User: The target is a bacterial pseudouridine 5-phosphate glycosidase.

Target sequence: MNFSQEVTTAKQQGKPIVALESTIISHGMPYPQNVKMAKTVEDIIRKEGAIPATIAIIDGKIKIGLEEDELELLASSSEVIKVSRRDLAETIATNRIGANHCSFNNDFVLN

Starting nanobody, numbered sequentially along the chain: DVQLQASGGGSVQAGGSLRLSCVASQNLLSLKALGWYRQVPGSQRERVALIIKDGIKLAGSVEGRFTISRDNAKNSIYLQMNNLKPEDSAVYYCRALRSGFYWGQGTQVTVSS

Predicted structure:
């Protein structure tokens, strides 16, 4: 698993972290409204004193917290597949780009 | 479908400067994002600098010391690294976004105290 620098810092400081599913970005909204909405949601969470952690599978890794180019990839690529916990190992092994739904987000968010 | 060639690494003393270059096989204007990442052995790669549609993002630890730029005519992006610190020692990689992510070969940066 890879944690963004923002999420890593939040874990060290004990700040609240909000896990976000990525399927709404990749499959739920048209480009570019999807990436604009994702950034807006992240900004709202930060204004409330928490740290957003959008989750996806990229580069054969589970990413917890995404950089802006990773959000752009999810928003614009036709190659993103929807993944559940069952599909996780296969998605990583085949180096596919995976968007998650909230059913497994709780496994990655720690207090 | 994008080939990236990174260069410019080397050894310097703390406080010194280096300039990394990354040459792309594609016209830079066809790329959705371009960036530099670094990795210390045993750690994950971390974003250092990113050029994307509407701006430039720098990691907080390098802000004020590093500058990312591009030269569209040479299909090249650059990372100017000033006031280098030992914690900047890493293998540096460029990455481009087009149909997916494409990585260049790493170039070693070593900063001695």
């Amino acid at each position: 698993m890879n944690f963004s620098q923002e999420v890593t810092t939040a874990k060290q400081q004990g700040k609240p972290i909000v896990a976000l599913e990525s399927t709404i970005i990749s499959h739920g909204m048209p480009y570019p409204q999807n990436v604009k909405m994702a950034k807006t949601v992240e900004d709202i969470i930060r204004k409330e004193g928490a740290i957003p952690a959008t989750i996806a599978i990229i580069d054969g890794k589970i990413k917890i917290g995404l950089e802006e180019d990773e959000l752009e990839l999810l928003a614009s690529s036709s190659e993103v597949i929807k993944v559940s916990r069952r599909d996780l190992a296969e998605t990583i092994a085949t180096n596919r780009i995976g968007a998650n739904h909230c059913s497994f987000n709780n496994d990655f968010v720690l207090n | 479908d994008v080939q990236l060639q990174a260069s410019g690494g080397g050894s310097v003393q703390a406080g010194g400067s280096l300039r990394l270059s990354c040459v792309a096989s594609q016209n830079l204007l066809s790329l959705k994002a371009l960036g530099w990442y670094r990795q210390v052995p045993g750690s994950q790669r971390e974003r250092v600098a990113l050029i994307i549609k509407d701006g430039i993002k720098l990691a907080g630890s390098v802000e004020g010391r590093f500058t990312i730029s591009r030269d569209n005519a040479k299909n090249s992006i650059y990372l100017q690294m000033n006031n280098l610190k030992p914690e900047d020692s890493a293998v540096y990689y460029c990455r481009a976004l087009r149909s997916g992510f494409y990585w260049g070969q790493g170039t070693q940066v070593t900063v001695s105290s």

All structures and binding effects here are model predictions, not experimental findings.

What do the nanobody swaps A33->D and L97->F do?

Model: They are predicted to weaken binding greatly, leaving no reliable pose. A33 in CDR1 grazes target D69, which may repel an aspartate. L97 in CDR3 rests on target E72 and L73, where a ring may not fit. Either swap could be responsible.

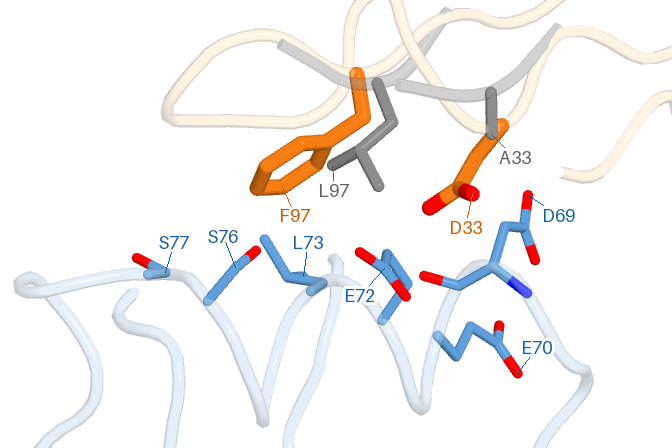
A33->D and L97->F on the earlier pose near target D69, E72 and L73, with old side chains gray, new ones orange and target residues blue. Each close-up shows one of several predicted models, with close polar atoms joined by dashes; the description keeps to bonds found in a majority of the models.

User: What about L50->Y with S99->N?

Model: This design is predicted to strengthen binding and becomes the incumbent. In CDR2, Y50 keeps leucine's contact with target D69 and hydrogen bonds to the E68 backbone. In CDR3, S99 only brushes the target, whereas N99 hydrogen bonds to target S77 and E79, a polar loop suited to an amide. The credit cannot be divided.

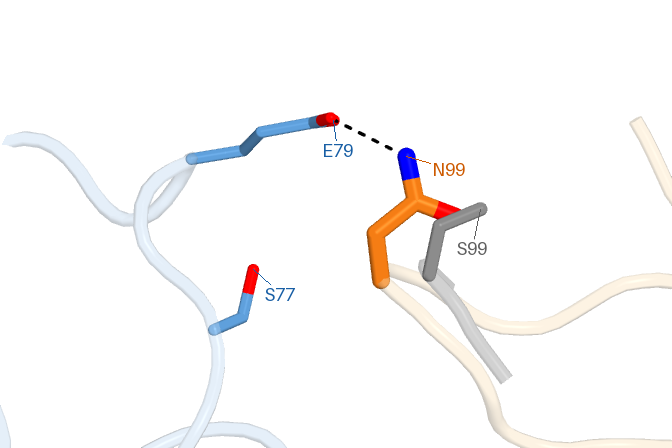
S99->N beside target S77 and E79.

User: And L97->I with F101->Y?

Model: The pair is predicted to be strongly deleterious, with no trustworthy pose. F101 in CDR3 lies against target I58, D69, E70 and L73, sharing L73 with the binder's L97, so both swaps alter the same patch.

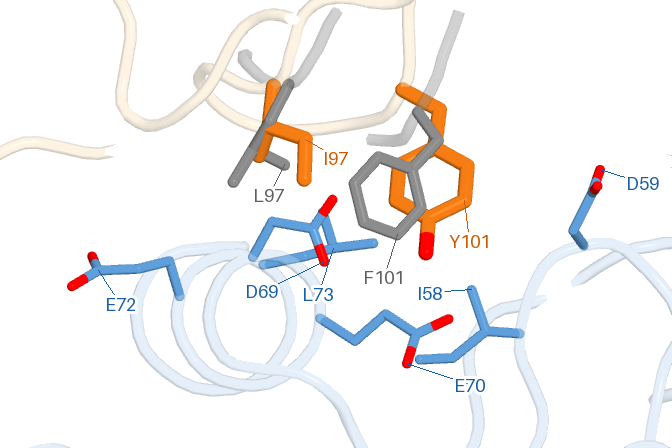
L97->I and F101->Y near target I58, D69, E70 and L73.

User: What does L97->I do alone?

Model: It is predicted to diminish binding sharply, again without a credible pose. Isoleucine branches closer to the backbone than leucine, and may fit poorly against target E72 and L73 while the binder has F101 alongside.

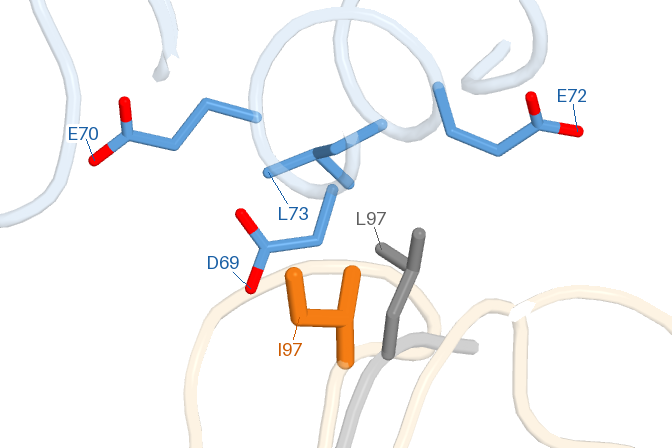
L97->I near target E72 and L73.

User: How about Y50->H and G100->W?

Model: Together they are predicted to weaken binding. W100 in CDR3 reaches target E79, N95, R96 and I97, far more than glycine does. However, H50 drops the hydrogen bond to the target's E68 backbone, and binder K53 loses its salt bridge to target E72. These losses may outweigh the added surface.

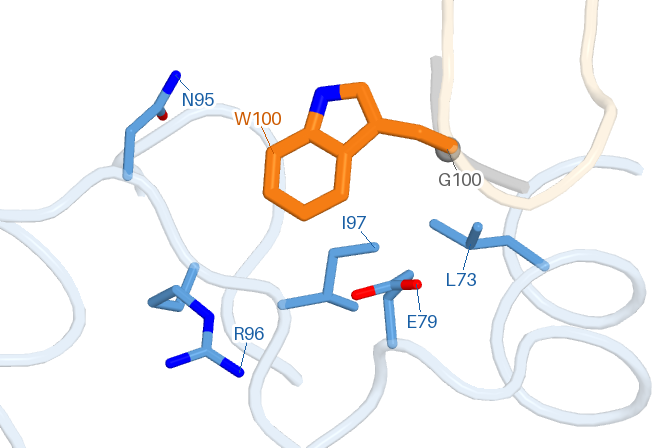
G100->W near target E79, N95, R96 and I97.

User: What happens with I52->Q and F101->W?

Model: The design is predicted to be highly deleterious, and no dependable pose emerges. I52 in CDR2 lies across target E68, D69 and E72 on a helix. Glutamine may cover them less well, or tryptophan may crowd the patch around target L73.

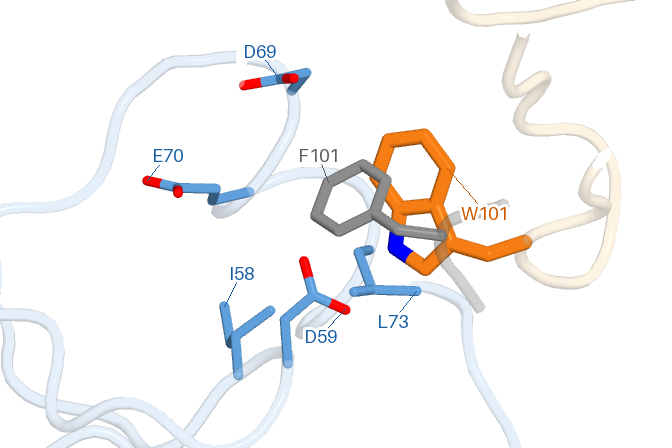
F101->W near target I58, D69, E70 and L73.

User: And R95->D with F101->K?

Model: These swaps are predicted to weaken binding severely, with no convincing pose. R95 in CDR3 forms salt bridges with target D59 and D69, so aspartate probably turns attraction into repulsion. Lysine also puts a charge where phenylalanine meets the target's hydrophobic I58 and L73.

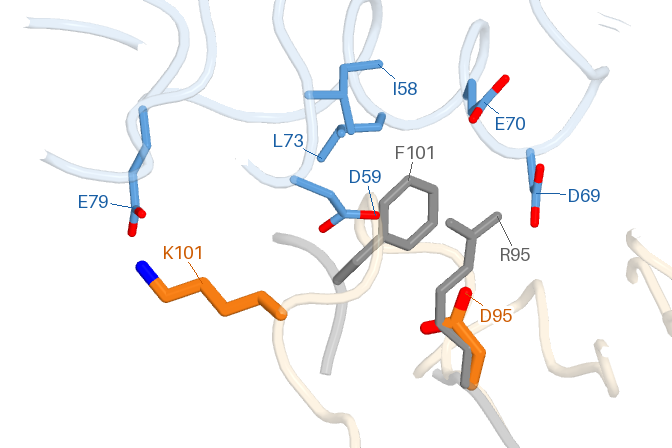
R95->D and F101->K on the earlier pose near target D59, D69 and L73.

User: How does K57->Y with R95->N fare?

Model: It is predicted to diminish binding greatly, and the pose is unresolved. K57 in CDR2 pairs with target E68, as R95 does with target D59 and D69. Both replacements are neutral, which plausibly costs attraction to this acidic surface.

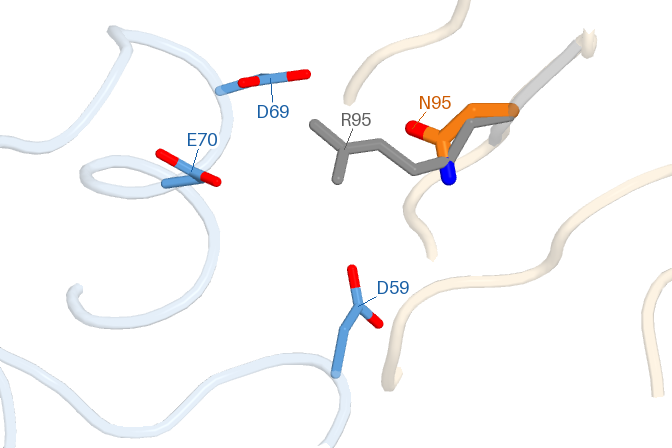
R95->N on the earlier pose near target D59, D69 and E70.

User: What about F101->Y alone?

Model: That swap is predicted to be deleterious. Y101 hydrogen bonds to target D69 and retains L73, but leaves I58 and E70. Framework Y37 loses its own hydrogen bond to target D69, so the new hydroxyl may merely displace an existing partner.

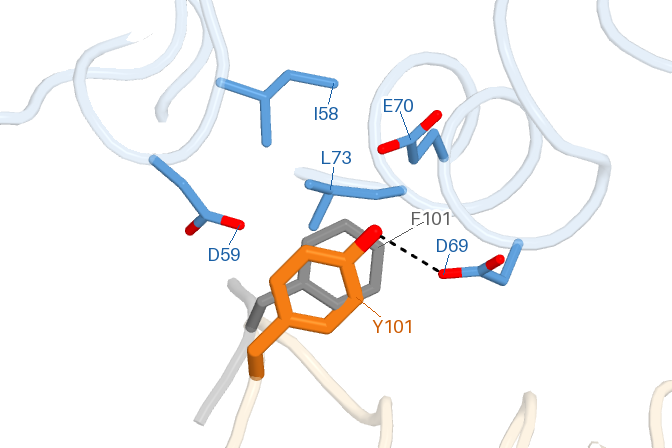
F101->Y near target I58, D69 and L73.

User: And G100->H?

Model: It is predicted to be neutral, so the incumbent stays. Glycine only skims target L73 and I97, while histidine hydrogen bonds to target E79. Binder K53 loses its links to target Y31 and E72, perhaps cancelling the gain.

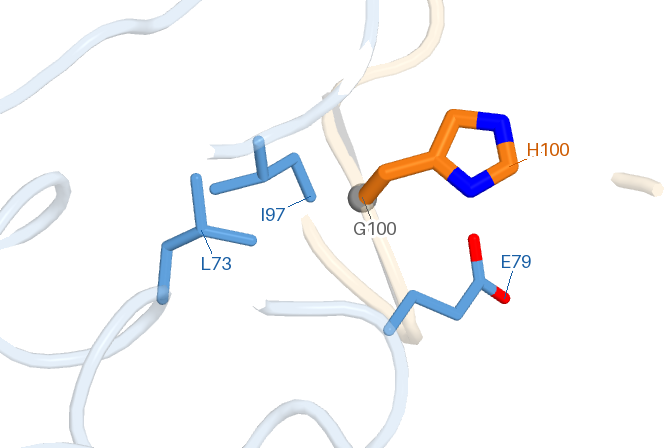
G100->H near target L73, E79 and I97.

User: What does F101->L do?

Model: Binding is predicted to stay about the same, and the swap is not kept. Of the ring's contacts, leucine retains only target L73, while binder R95 now leans on target E70. An aromatic side chain appears dispensable here.

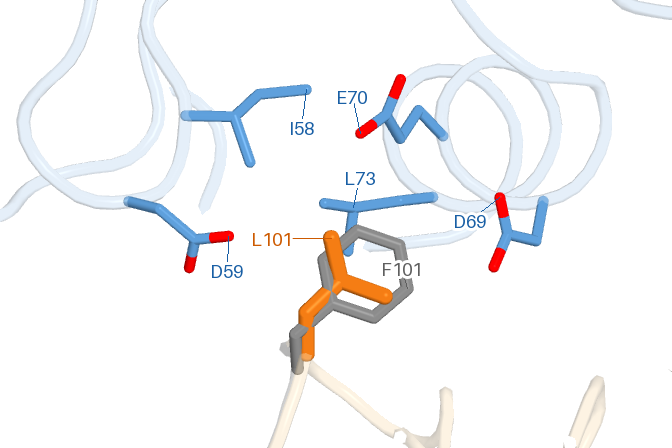
F101->L near target E70 and L73.

User: And L97->I together with F101->L?

Model: The combination is predicted to boost binding and becomes the incumbent. I97 trades target E72 for D69 while keeping L73, L101 touches target D59 and L73, and binder A33 settles against target D69. Neither swap helps alone, which suggests that the smaller residue at binder position 101 makes room for the branched isoleucine.

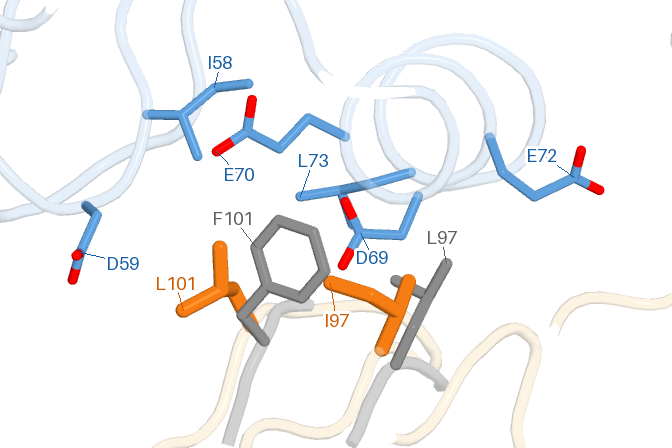
L97->I and F101->L near target D59, D69 and L73.

User: What about A33->F with K57->L?

Model: They are predicted to be very deleterious, leaving no reliable pose. A33 now sits against target D69, probably with little space for a ring, and leucine cannot reproduce the salt bridge from K57 to target E68. Either could explain the result.

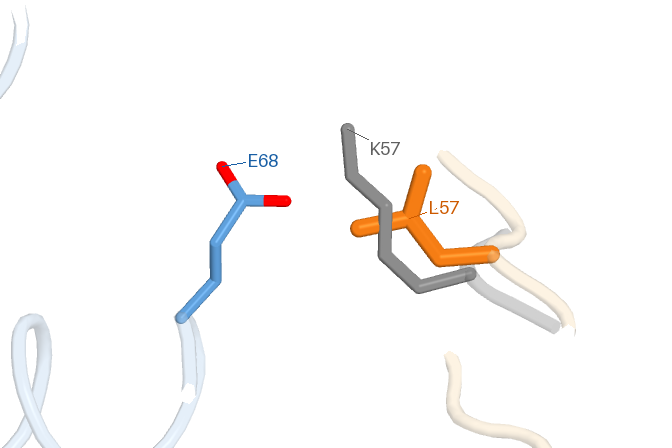
K57->L on the earlier pose beside target E68.

User: And A59->G with L101->V?

Model: This design is predicted to weaken binding substantially. A59 in CDR2 only grazes target Q5, and glycine makes no lasting contact. Valine seems too short to replace leucine against target D59 and L73. Framework Q44 also loses its hydrogen bond to the target's F3 backbone. Neither swap can be singled out.

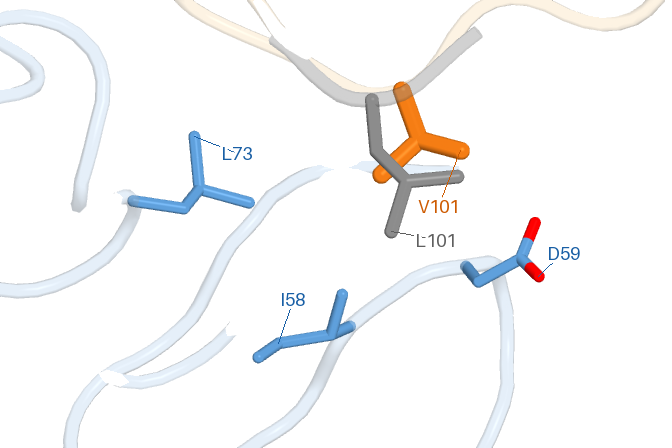
L101->V near target I58, D59 and L73.

User: What does Y50->L do?

Model: Restoring the starting residue is predicted to be beneficial, giving a new incumbent. Leucine gives up tyrosine's hydrogen bonds to the target backbone but still rests on E68 and D69, and binder Y37 gains packing against target E67 and D69. A closer fit may matter more than those bonds. This also hints that S99->N drives the earlier gain, although the surrounding residues differ.

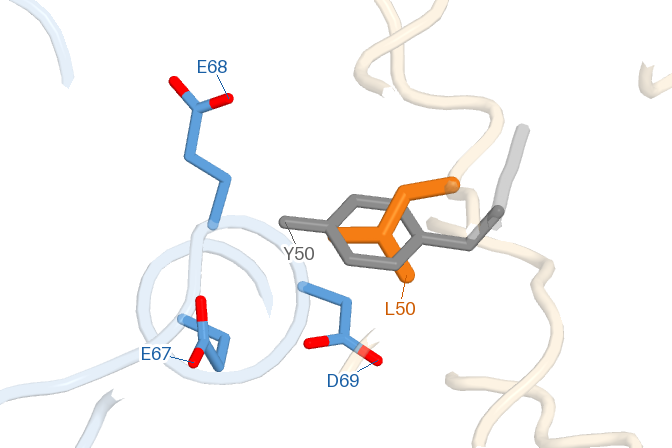
Y50->L beside target E67, E68 and D69.

User: How about I97->M and G100->H?

Model: The pair is predicted to diminish binding. M97 keeps target L73 but shifts from D69 to E72, while H100 meets the target's I97. Binder Y37 loses its packing on target D69, and L50 its contact with target E68. G100->H is neutral in an earlier design, so methionine is the likelier cause, though it is not isolated.

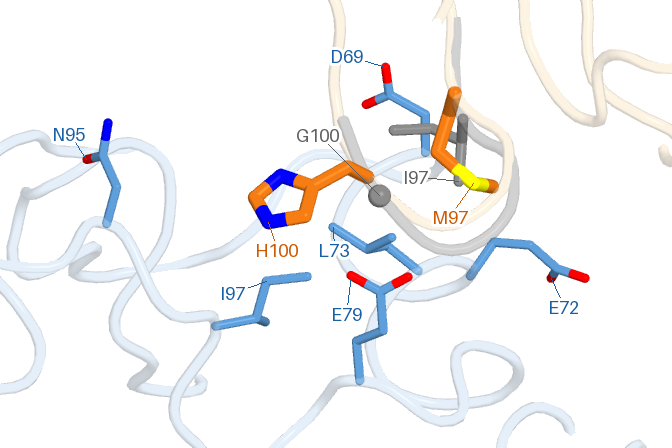
I97->M and G100->H near target D69, E72, L73 and I97.

User: And R95->F?

Model: It is predicted to weaken binding drastically. The incumbent's arginine forms salt bridges with target D69 and E70, whereas phenylalanine touches target I44 in a different pose. This lone swap suggests that arginine anchors the nanobody on the acidic helix.

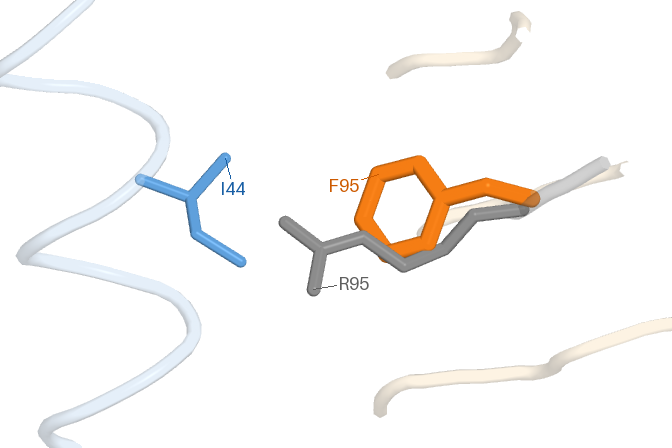
R95->F near target I44, with the incumbent overlaid on this design's pose.

User: What happens with K32->R and L101->P?

Model: They are predicted to be severely deleterious, with no credible pose. K32 in CDR1 lies against target S76, and arginine keeps its charge but adds bulk. Proline may distort CDR3 and lose leucine's reach to target D59 and L73, though the effects cannot be separated.

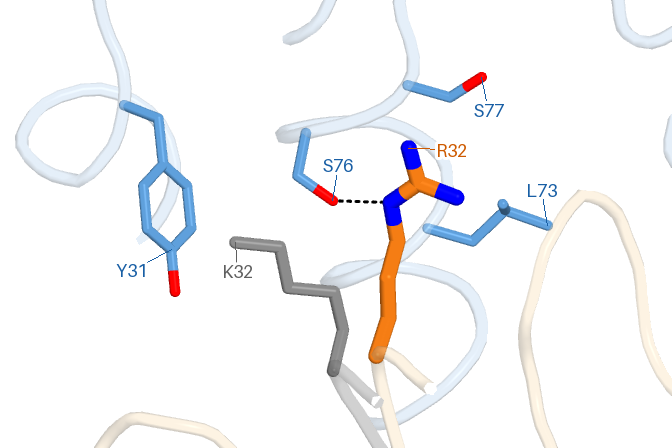
K32->R near target Y31, S76 and S77.

User: And L50->A?

Model: It is predicted to diminish binding greatly. Alanine keeps no stable contact where leucine covers target E68 and D69, and binder Y37 loses its packing on target E67 and D69. The larger side chain probably fills this space and supports Y37.

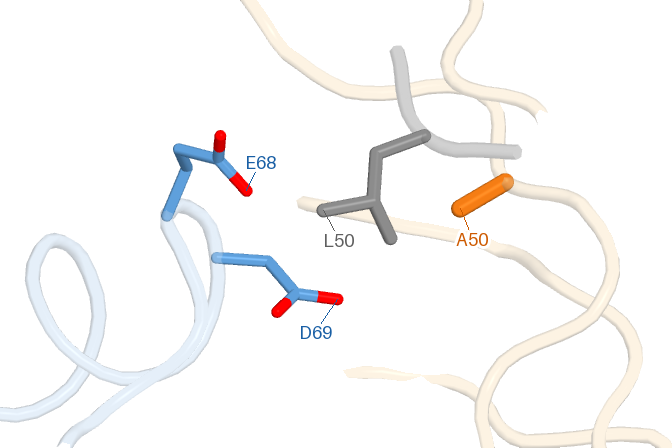
L50->A beside target E68 and D69.

User: Which design is best overall?

Model: The incumbent carrying L97->I, S99->N and F101->L, all in CDR3, with leucine back at position 50. It is predicted to bind far more strongly than the start, and its modelled interface is confident.

Final sequence: DVQLQASGGGSVQAGGSLRLSCVASQNLLSLKALGWYRQVPGSQRERVALIIKDGIKLAGSVEGRFTISRDNAKNSIYLQMNNLKPEDSAVYYCRAIRNGLYWGQGTQVTVSS

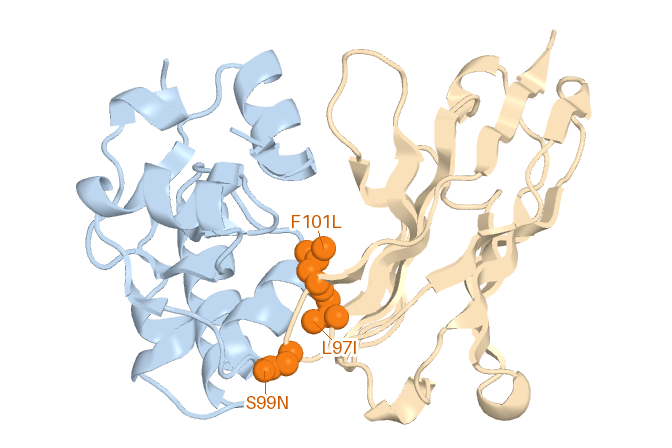
The final complex, with the target pale blue, the binder pale orange and side chains that differ from the start as orange spheres.

User: What does this target want from a binder?

Model: The predictions favor positive charge facing its acidic helix and adjoining loop. Binder R95 pairs with target D69 and E70, K57 with target E68, and framework R47 with target E67. Of these, only R95 is swapped alone.

They also favor medium-sized aliphatic side chains: binder L50 over target E68 and D69, beside Y37, and binder I97 with L101, as a matched pair, against target L73. At the edge, binder N99 offers an amide to the target's S77, S78 and E79 loop.

They disfavor removing the charge at binder position 95, shrinking 50 to alanine, putting tyrosine at 101, or combining I97 with F101. Bulk or acid at binder position 33 and valine, proline, lysine or tryptophan at 101 also look unfavorable, though only in paired swaps. An added hydrogen bond seems worth little when it disturbs neighboring contacts.